Q: The target is a Rieske domain-containing protein from Marinilabiliales, with this sequence: MKLNRRKFIKRTLIALATVEAFFLLRGSVNKVDTSSGTTELFNAGKATAFDKNKLYPFLTGQFFLKRFEDGGFLAMSFKCTHLGCVVNTNSKTGGFNCPCHASQFNKFGEVLSAPATRPLDYFPITIEKGELLIDTRKPIRRSSFNKSQLTYL

The starting binder is a nanobody, numbered sequentially along its chain: EVQLLESGGGLVQAGDSLRLSCAASGRTSSILVMGWFRQAPGKEREFVAAILLIVGFAYYADSVKGRFTISRDNAKNTVYLQMNSLKPEDTAIYYCAAGVNGPDFVPSKPEDYNYWGQGTQVTVSS

Modelled complex:
């Protein structure tokens, strides 16, 4: 949920009371209050705009979107898993190179050479009305690539 | 508040190579993409190539893929266009451009760019 600061203050008396009662009545719902909302998802646009086997950088979201041959999508973080430098793309291999300490990653974001020791993080993708919504606030660590990480139409 | 200075244009023969440079100065830390457009006599300005500075990802027009390579030197705030296997059809004024907004996935439209150089002439004789 997104809170307008001025609106939040004016409505705090009522909202706080209702939020507390709500949690007490629900017991274990509890996930967030105001801040996990879908309104902060990065909209990458229509899924049909993305060709298979092509990489699409999104600078403002700081991720690469890849659609693989089987049609699955993966949103990979720009950040090298060694020390957080932004990786460069390697057009010859479809992978990534870290300019800071020369870590290398394959097209799935898996490590090919040290010093990085784990794959690039990825972000959850949901599809709504044919559009790809990426949650860039939820980087997911992984030990290897597997197809369960891909999102399909 | 960004200035772009192109260099490297000239007259060459078909099959030759030429390397264009574009040096950016001023408030360069805001630049996210740099690219090249060209305009031949009687034609509209067309996209040639662009590079996303932070990730080094390059885009090319179909007409130049395999022959042209865009690269960058971030320390010098400079991009280069290496043009190999030049054809008479490559004759044009080449303009450097810089954008400060996060581009869509293909920054091929003039509207994606905020600053422009004055252009450098490339002439390819047969």
């Amino acid at each position: 949920m997104k809170l307008n600061r001025r609106k939040f203050i004016k409505r705090t008396l009522i909202a706080l009371a209702t939020v507390e009662a709500f949690f007490l009545l629900r017991g274990s719902v509890n996930k967030v209050d105001t801040s996990s909302g879908t309104t902060e998802l990065f909209n990458a646009g229509k899924a049909t705009a993305f060709d298979k086997n092509k990489l699409y950088p999104f600078l403002t979201g700081q991720f690469f979107l890849k659609r693989f041959e089987d049609g699955g999508f993966l949103a990979m973080s720009f950040k090298c898993t060694h020390l957080g430098c932004v990786v460069n793309t390697n057009s010859k291999t479809g992978g990534f190179n870290c300019p800071c300490h020369a870590s290398q990653f394959n097209k799935f974001g898996e490590v090919l050479s040290a010093p990085a020791t784990r794959p690039l993080d990825y972000f959850p993708i949901t599809i709504e009305k044919g559009e790809l919504l990426i949650d860039t606030r939820k980087p997911i660590r992984r030990s290897s690539f597997n197809k369960s990480q891909l999102t399909y139409l | 508040e960004v200035q772009l200075l192109e260099s490297g244009g000239g007259l060459v023969q078909a099959g030759d190579s030429l390397r264009l440079s574009c040096a950016a100065s001023g408030r360069t830390s805001s630049i996210l993409v740099m690219g090249w457009f060209r305009q031949a006599p009687g034609k509209e300005r067309e996209f040639v190539a662009a590079i996303l500075l932070i990730v080094g990802f390059a885009y090319y027009a179909d007409s130049v893929k395999g022959r042209f390579t865009i690269s960058r030197d971030n320390a010098k705030n400079t991009v280069y266009l290496q043009m190999n296997s030049l054809k008479p059809e490559d004759t044009a004024i080449y303009y450097c451009a810089a954008g400060v907004n996060g581009p869509d996935f293909v920054p091929s439209k003039p509207e994606d760019y905020n600053y422009w150089g004055q252009g450098t002439q490339v002439t390819v004789s047969s």

A: Every structure and binding outcome here comes from prediction, not measurement.

Q: How is the L52N, V106Y mutant predicted to rank: affinity-enhancing, affinity-reducing or affinity-neutral?

A: Strongly affinity-reducing, as modelled. The binder's L52, in CDR2, rests against target P57 and L59, while V106, in CDR3, has no steady contact. The mutant has no reliable docked structure. Polar asparagine plausibly suits that greasy patch poorly, but this pair alone cannot assign blame.

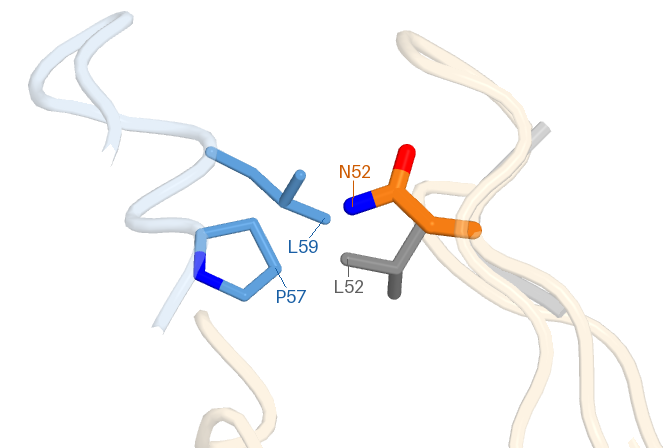
Close-up of L52N near target P57 and L59, with the old side chain gray, the new one orange and target residues blue. Dashes in these pictures mark polar contacts in a single prediction; some don't hold up in repeat predictions, and the text doesn't count them.

Q: Is the V55T, F105Y mutant expected to bind more or less avidly than the running best?

A: Far less avidly, by prediction. The binder's V55, in CDR2, packs against target F64 and F78 and forms a backbone-to-backbone hydrogen bond with T89. Its F105, in CDR3, touches target F50. Each mutation adds a hydroxyl to a nonpolar contact, and either might explain why no convincing complex emerges.

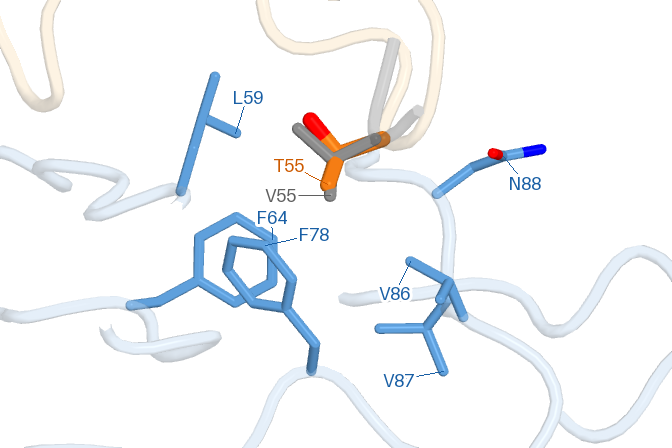
Close-up of V55T with target F64, F78 and V86.

Q: Good or bad for predicted binding: G102L with P103L?

A: Good, and this becomes the running best. The original CDR3 glycine and proline only graze target T60 and L59, respectively. The pose shifts, and L102 packs against both of these helical residues, while L103 has no steady contact. Binder D104 gains hydrogen bonds to their backbone and V55 reaches L59, though F105 leaves target F50. The added packing and hydrogen bonds probably outweigh that loss, but neither mutation can be credited alone.

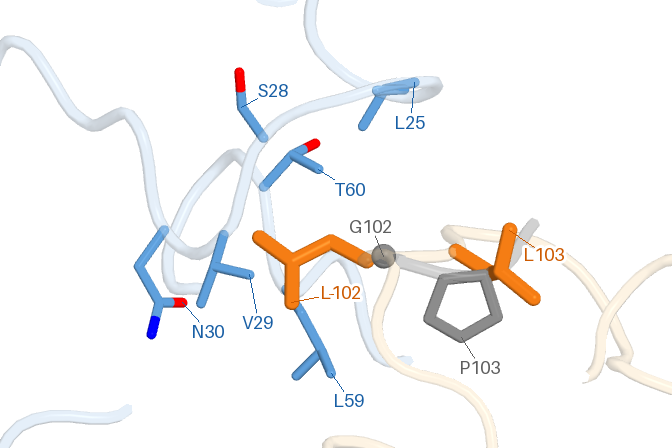
Close-up of G102L and P103L near target L59 and T60, with the old binder laid onto the new pose.

Q: Which affinity category is predicted for L52S with D104L?

A: Strongly affinity-reducing. Serine takes away most of the side chain that meets target P57 and L59. Binder D104 packs against target F58 and T60 and hydrogen-bonds to the L59 and T60 backbone and the T60 side chain, bonds a leucine side chain cannot make. The model finds no dependable pose, and either loss could be responsible.

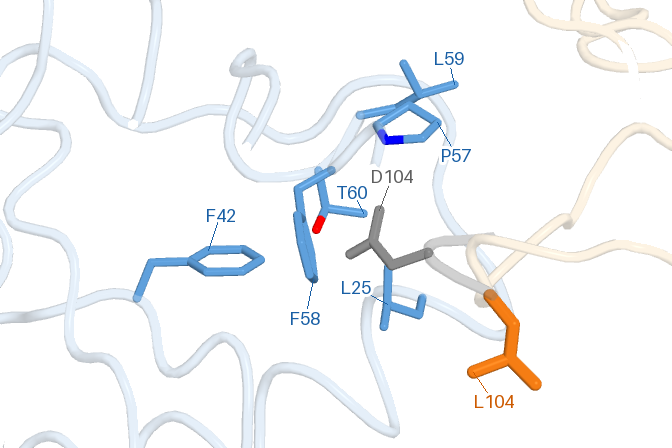
Close-up of D104L with target F58, L59 and T60, the mutant laid onto the earlier design's pose.

Q: Should I54L with V106Y bind more or less avidly?

A: About equally avidly in the prediction, so neither is kept. The binder's I54, in CDR2, touches target V86. With a shift in pose, leucine reaches both V86 and F78, two loop residues. Tyrosine at 106, like valine, finds no lasting partner. The extra contact brings no clear benefit here.

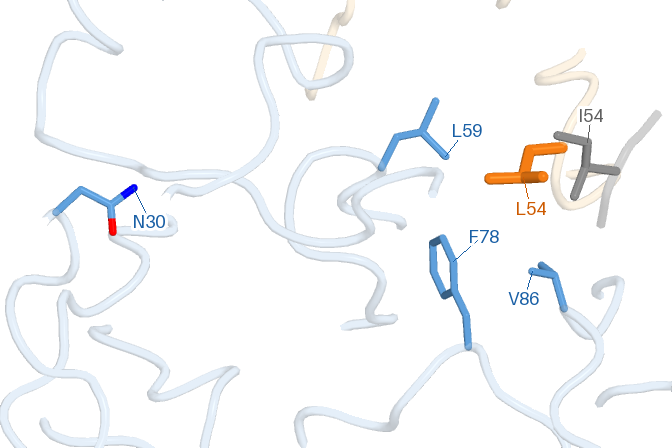
Close-up of I54L with target N30, L59, F78 and V86.

Q: Is I54L with F105G computed to be good or bad for binding?

A: Good, and both mutations join the running best. The pose shifts, and L54 again adds target F78 to its V86 contact. Binder position 105 has no steady contact as either phenylalanine or glycine. Removing an idle ring may let CDR3 settle more comfortably, but the contacts do not explain why this pair helps when the previous one does not.

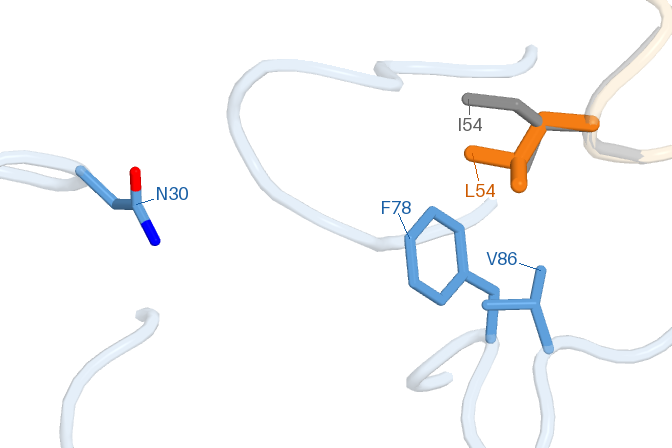
Close-up of I54L with target N30, F78 and V86.

Q: On this new background, does L52N with V106Y count as enhancing, reducing or neutral?

A: Predicted affinity is sharply reduced. Where binder L52 packs against target P57 and L59, asparagine only brushes L59. Position 106 stays out of steady contact. Since V106Y also appears in a neutral mutant, the lost hydrophobic packing at 52 is the likelier cause.

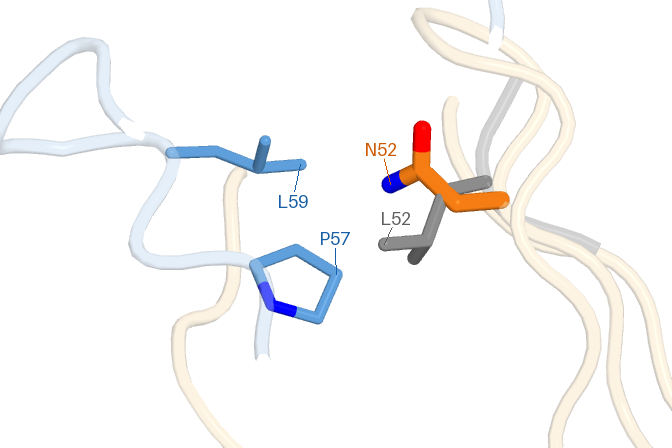
Close-up of L52N with target P57 and L59.

Q: Does the model have V33T with V106Y binding more or less avidly?

A: About equally avidly, and the running best stays. Neither binder position 33, in CDR1, nor 106 holds a steady target contact before or after. Both seem to tolerate these substitutions because the interface asks little of them.

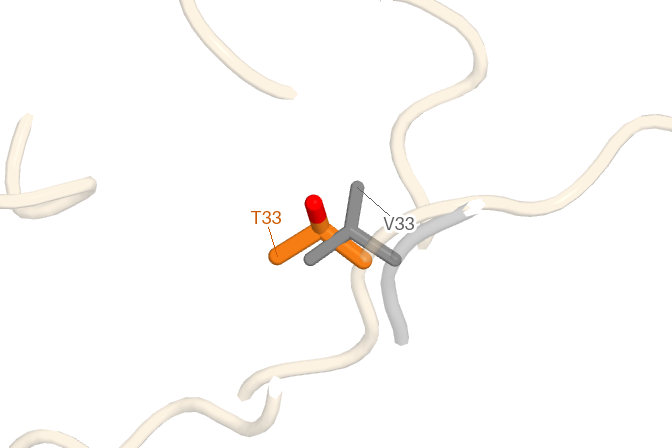
Close-up of V33T, with no target residue near enough to be drawn.

Q: V55N with D104M: good or bad for modelled binding?

A: Very bad. Binder V55 now lies against target L59 and F64, with its backbone hydrogen-bonded to T89. Asparagine would put an amide against those nonpolar side chains, while methionine cannot reproduce the D104 hydrogen bonds to target L59 and T60. No credible pose results, so the two effects cannot be separated.

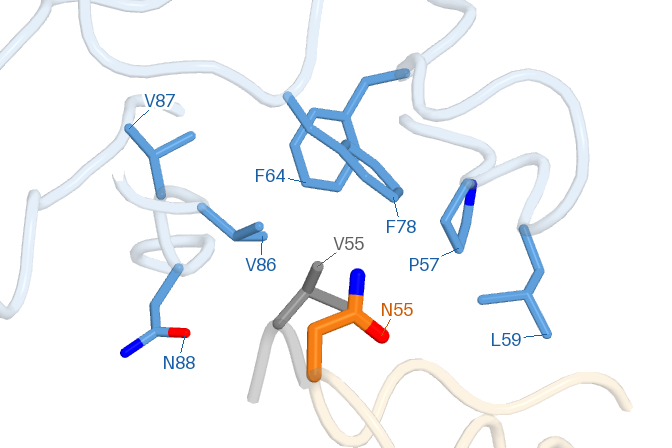
Close-up of V55N with target L59, F64 and F78.

Q: Where does V33A with D104Q fall in predicted affinity?

A: It is affinity-reducing. Binder position 33 remains out of steady contact. Q104 only skims target F42, F58 and T60, with none of the aspartate's hydrogen bonds, and binder L102 loses target L59. This suggests that the short carboxylate fits where a longer, neutral amide does not, although alanine at 33 could also affect the nanobody's own packing.

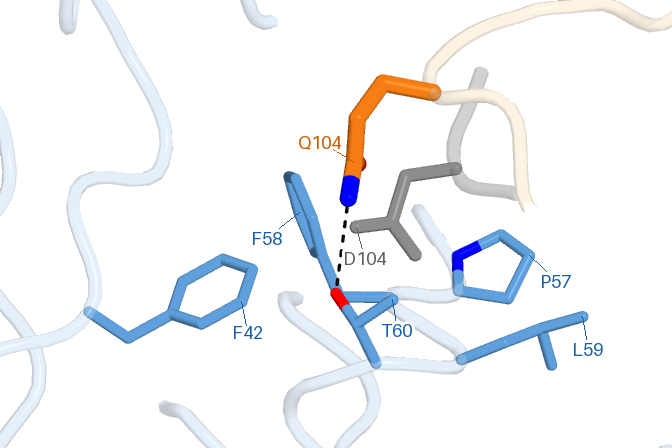
Close-up of D104Q with target F42, F58, L59 and T60.

Q: More avid or less, by prediction: L54W with F57L?

A: Much less avid. The pose shifts, and binder residue 54 trades target F78 and V86 for F8 and T12. Binder F57, in CDR2, spans the target's L55, P57 and T89, but leucine keeps only L55. Binder L52 and V55 lose target L59, and framework R72 loses its hydrogen bond to target N88.

There are new contacts: binder Y59 hydrogen-bonds to the target's L55 backbone and packs against Y56, and binder K65 forms a salt bridge with target D51. They evidently do not compensate. Tryptophan may be too bulky and leucine too small.

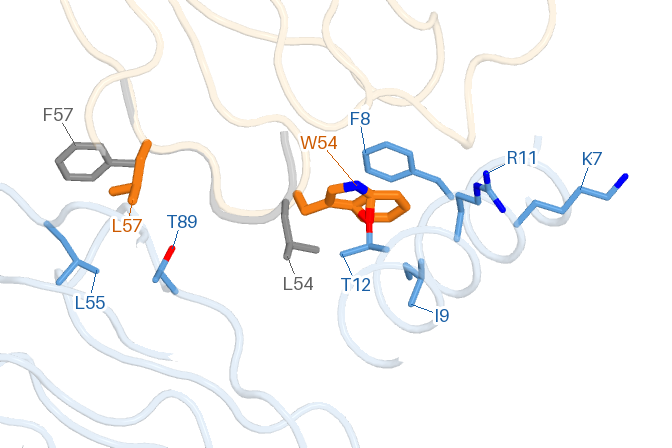
Close-up of L54W and F57L with target F8, T12, L55 and T89, the old binder laid onto the new pose.

Q: Is the forecast for V55E with Y59V good or bad?

A: Very bad for predicted binding. Glutamate would bring a charge against target L59 and F64, where binder V55 sits. The binder's Y59, in CDR2, makes only glancing contact with target P57. No trustworthy complex is found, and the cost of burying a charge seems the likelier reason, though Y59V may contribute.

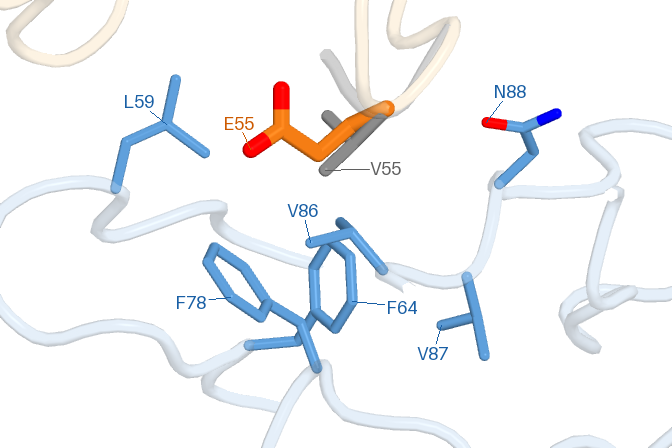
Close-up of V55E with target L59, F64 and F78, the mutant laid onto the earlier design's pose.

Q: How would the model categorise F57L with L103T?

A: As strongly affinity-reducing. Binder L57 keeps target P57 and T89 but loses L55, and T103 gives up the leucine's faint touch on target L59. Binder L52 also loses L59, V55 loses one hydrogen bond to T89, and D104 loses its bond to the L59 backbone. Both mutants carrying F57L fare badly, suggesting that the broad ring helps seat its neighbours, though it is never changed alone.

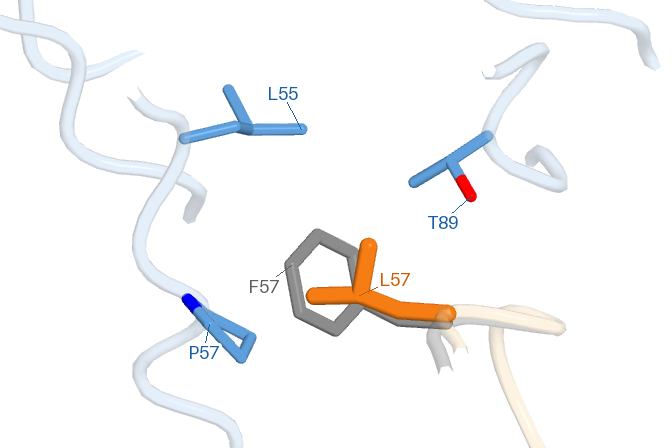
Close-up of F57L with target L55, P57 and T89.

Q: Is L52P with V55A expected to bind more or less avidly?

A: Far less avidly, by prediction. Both mutations shrink the binder's nonpolar contacts, at 52 with target P57 and L59 and at 55 with L59 and F64. Proline may also distort CDR2. The mutant has no well-defined pose, which suggests that being nonpolar is not enough without the right size and shape.

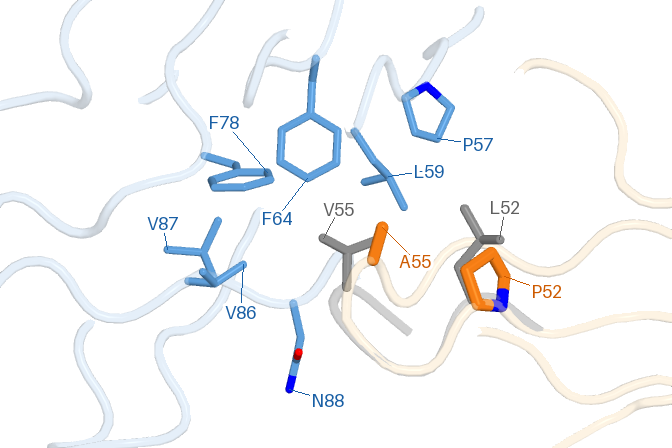
Close-up of L52P and V55A with target P57, L59 and F64, the mutant laid onto the earlier design's pose.

Q: Good or bad for computed binding: L102W with L103M?

A: Bad. Binder L102 covers both target L59 and T60, whereas tryptophan keeps only L59. Methionine at 103 packs against T60, replacing the leucine's light touch on L59. Both target residues remain covered, so the contacts do not readily explain the decline, though the large ring may fit awkwardly.

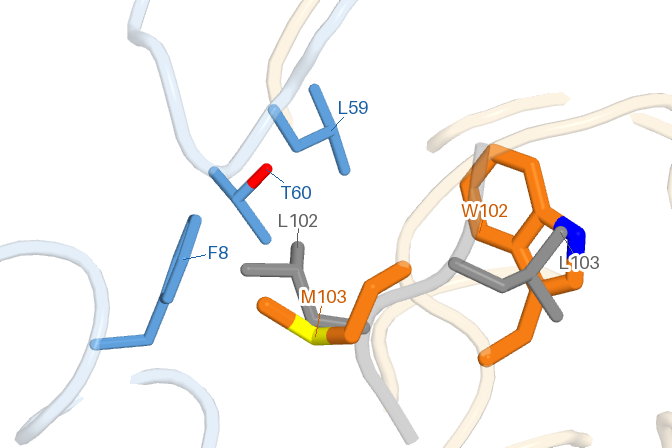
Close-up of L102W and L103M with target F8, L59 and T60, the old binder laid onto the new pose.

Q: Enhancing, reducing or neutral for predicted affinity: L102Q with L103F?

A: Roughly affinity-neutral, so it is not adopted. Binder Q102 keeps target T60 but loses L59, which F103 now packs against more fully than the leucine does. Binder V55 also loses L59. The phenylalanine may make up for the lost packing, with the two CDR3 positions sharing the job.

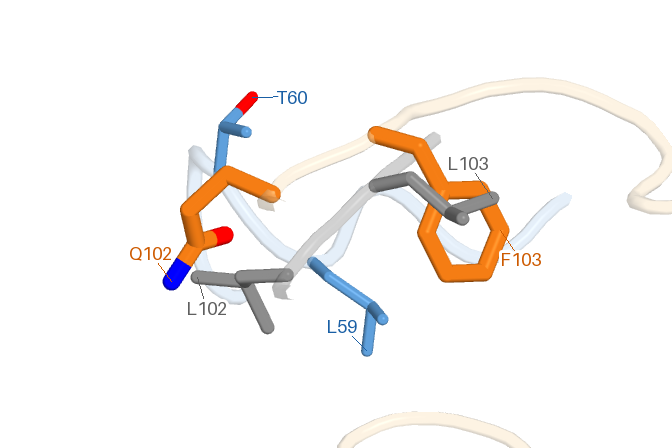
Close-up of L102Q and L103F with target L59 and T60.

Q: Which design is best overall?

A: The one carrying I54L, G102L, P103L and F105G. It is predicted to bind better than the start, with a confidently modelled interface.

Its sequence is: EVQLLESGGGLVQAGDSLRLSCAASGRTSSILVMGWFRQAPGKEREFVAAILLLVGFAYYADSVKGRFTISRDNAKNTVYLQMNSLKPEDTAIYYCAAGVNLLDGVPSKPEDYNYWGQGTQVTVSS

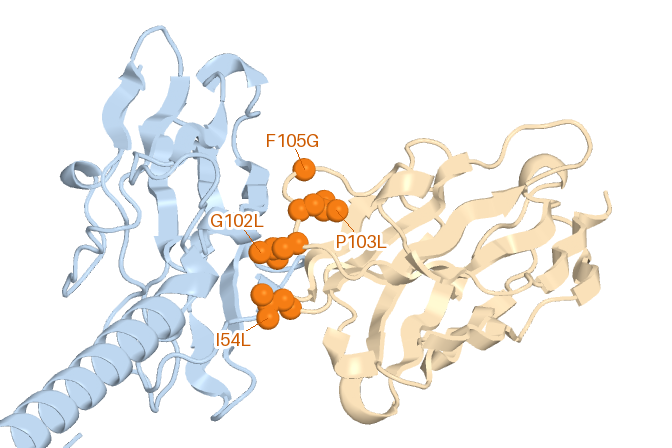
The whole final complex, with the target pale blue, the binder pale orange and side chains that differ from the start shown as orange spheres.

Q: What does this target want from a binder?

A: The predictions favor a closely fitted hydrophobic CDR2: leucine at 52 against target P57 and L59, leucine at 54 against F78 and V86, valine at 55 against L59 and F64, and phenylalanine at 57 across L55, P57 and T89. Hydrogen bonds from the binder's V55 backbone to target T89 and from R72 to target N88 accompany that packing.

In CDR3, they favor aspartate at 104, hydrogen-bonding to target L59 and T60, with leucine at 102 covering the same pair, although Q102 with F103 does about as well. Binder positions 33, 105 and 106 make no steady contact and appear more forgiving.

With the caveat that every mutation comes paired with another, the predictions argue against polar or smaller residues at binder positions 52 and 55, tryptophan at 54 or 102, losing the ring at 57, and replacing the aspartate at 104.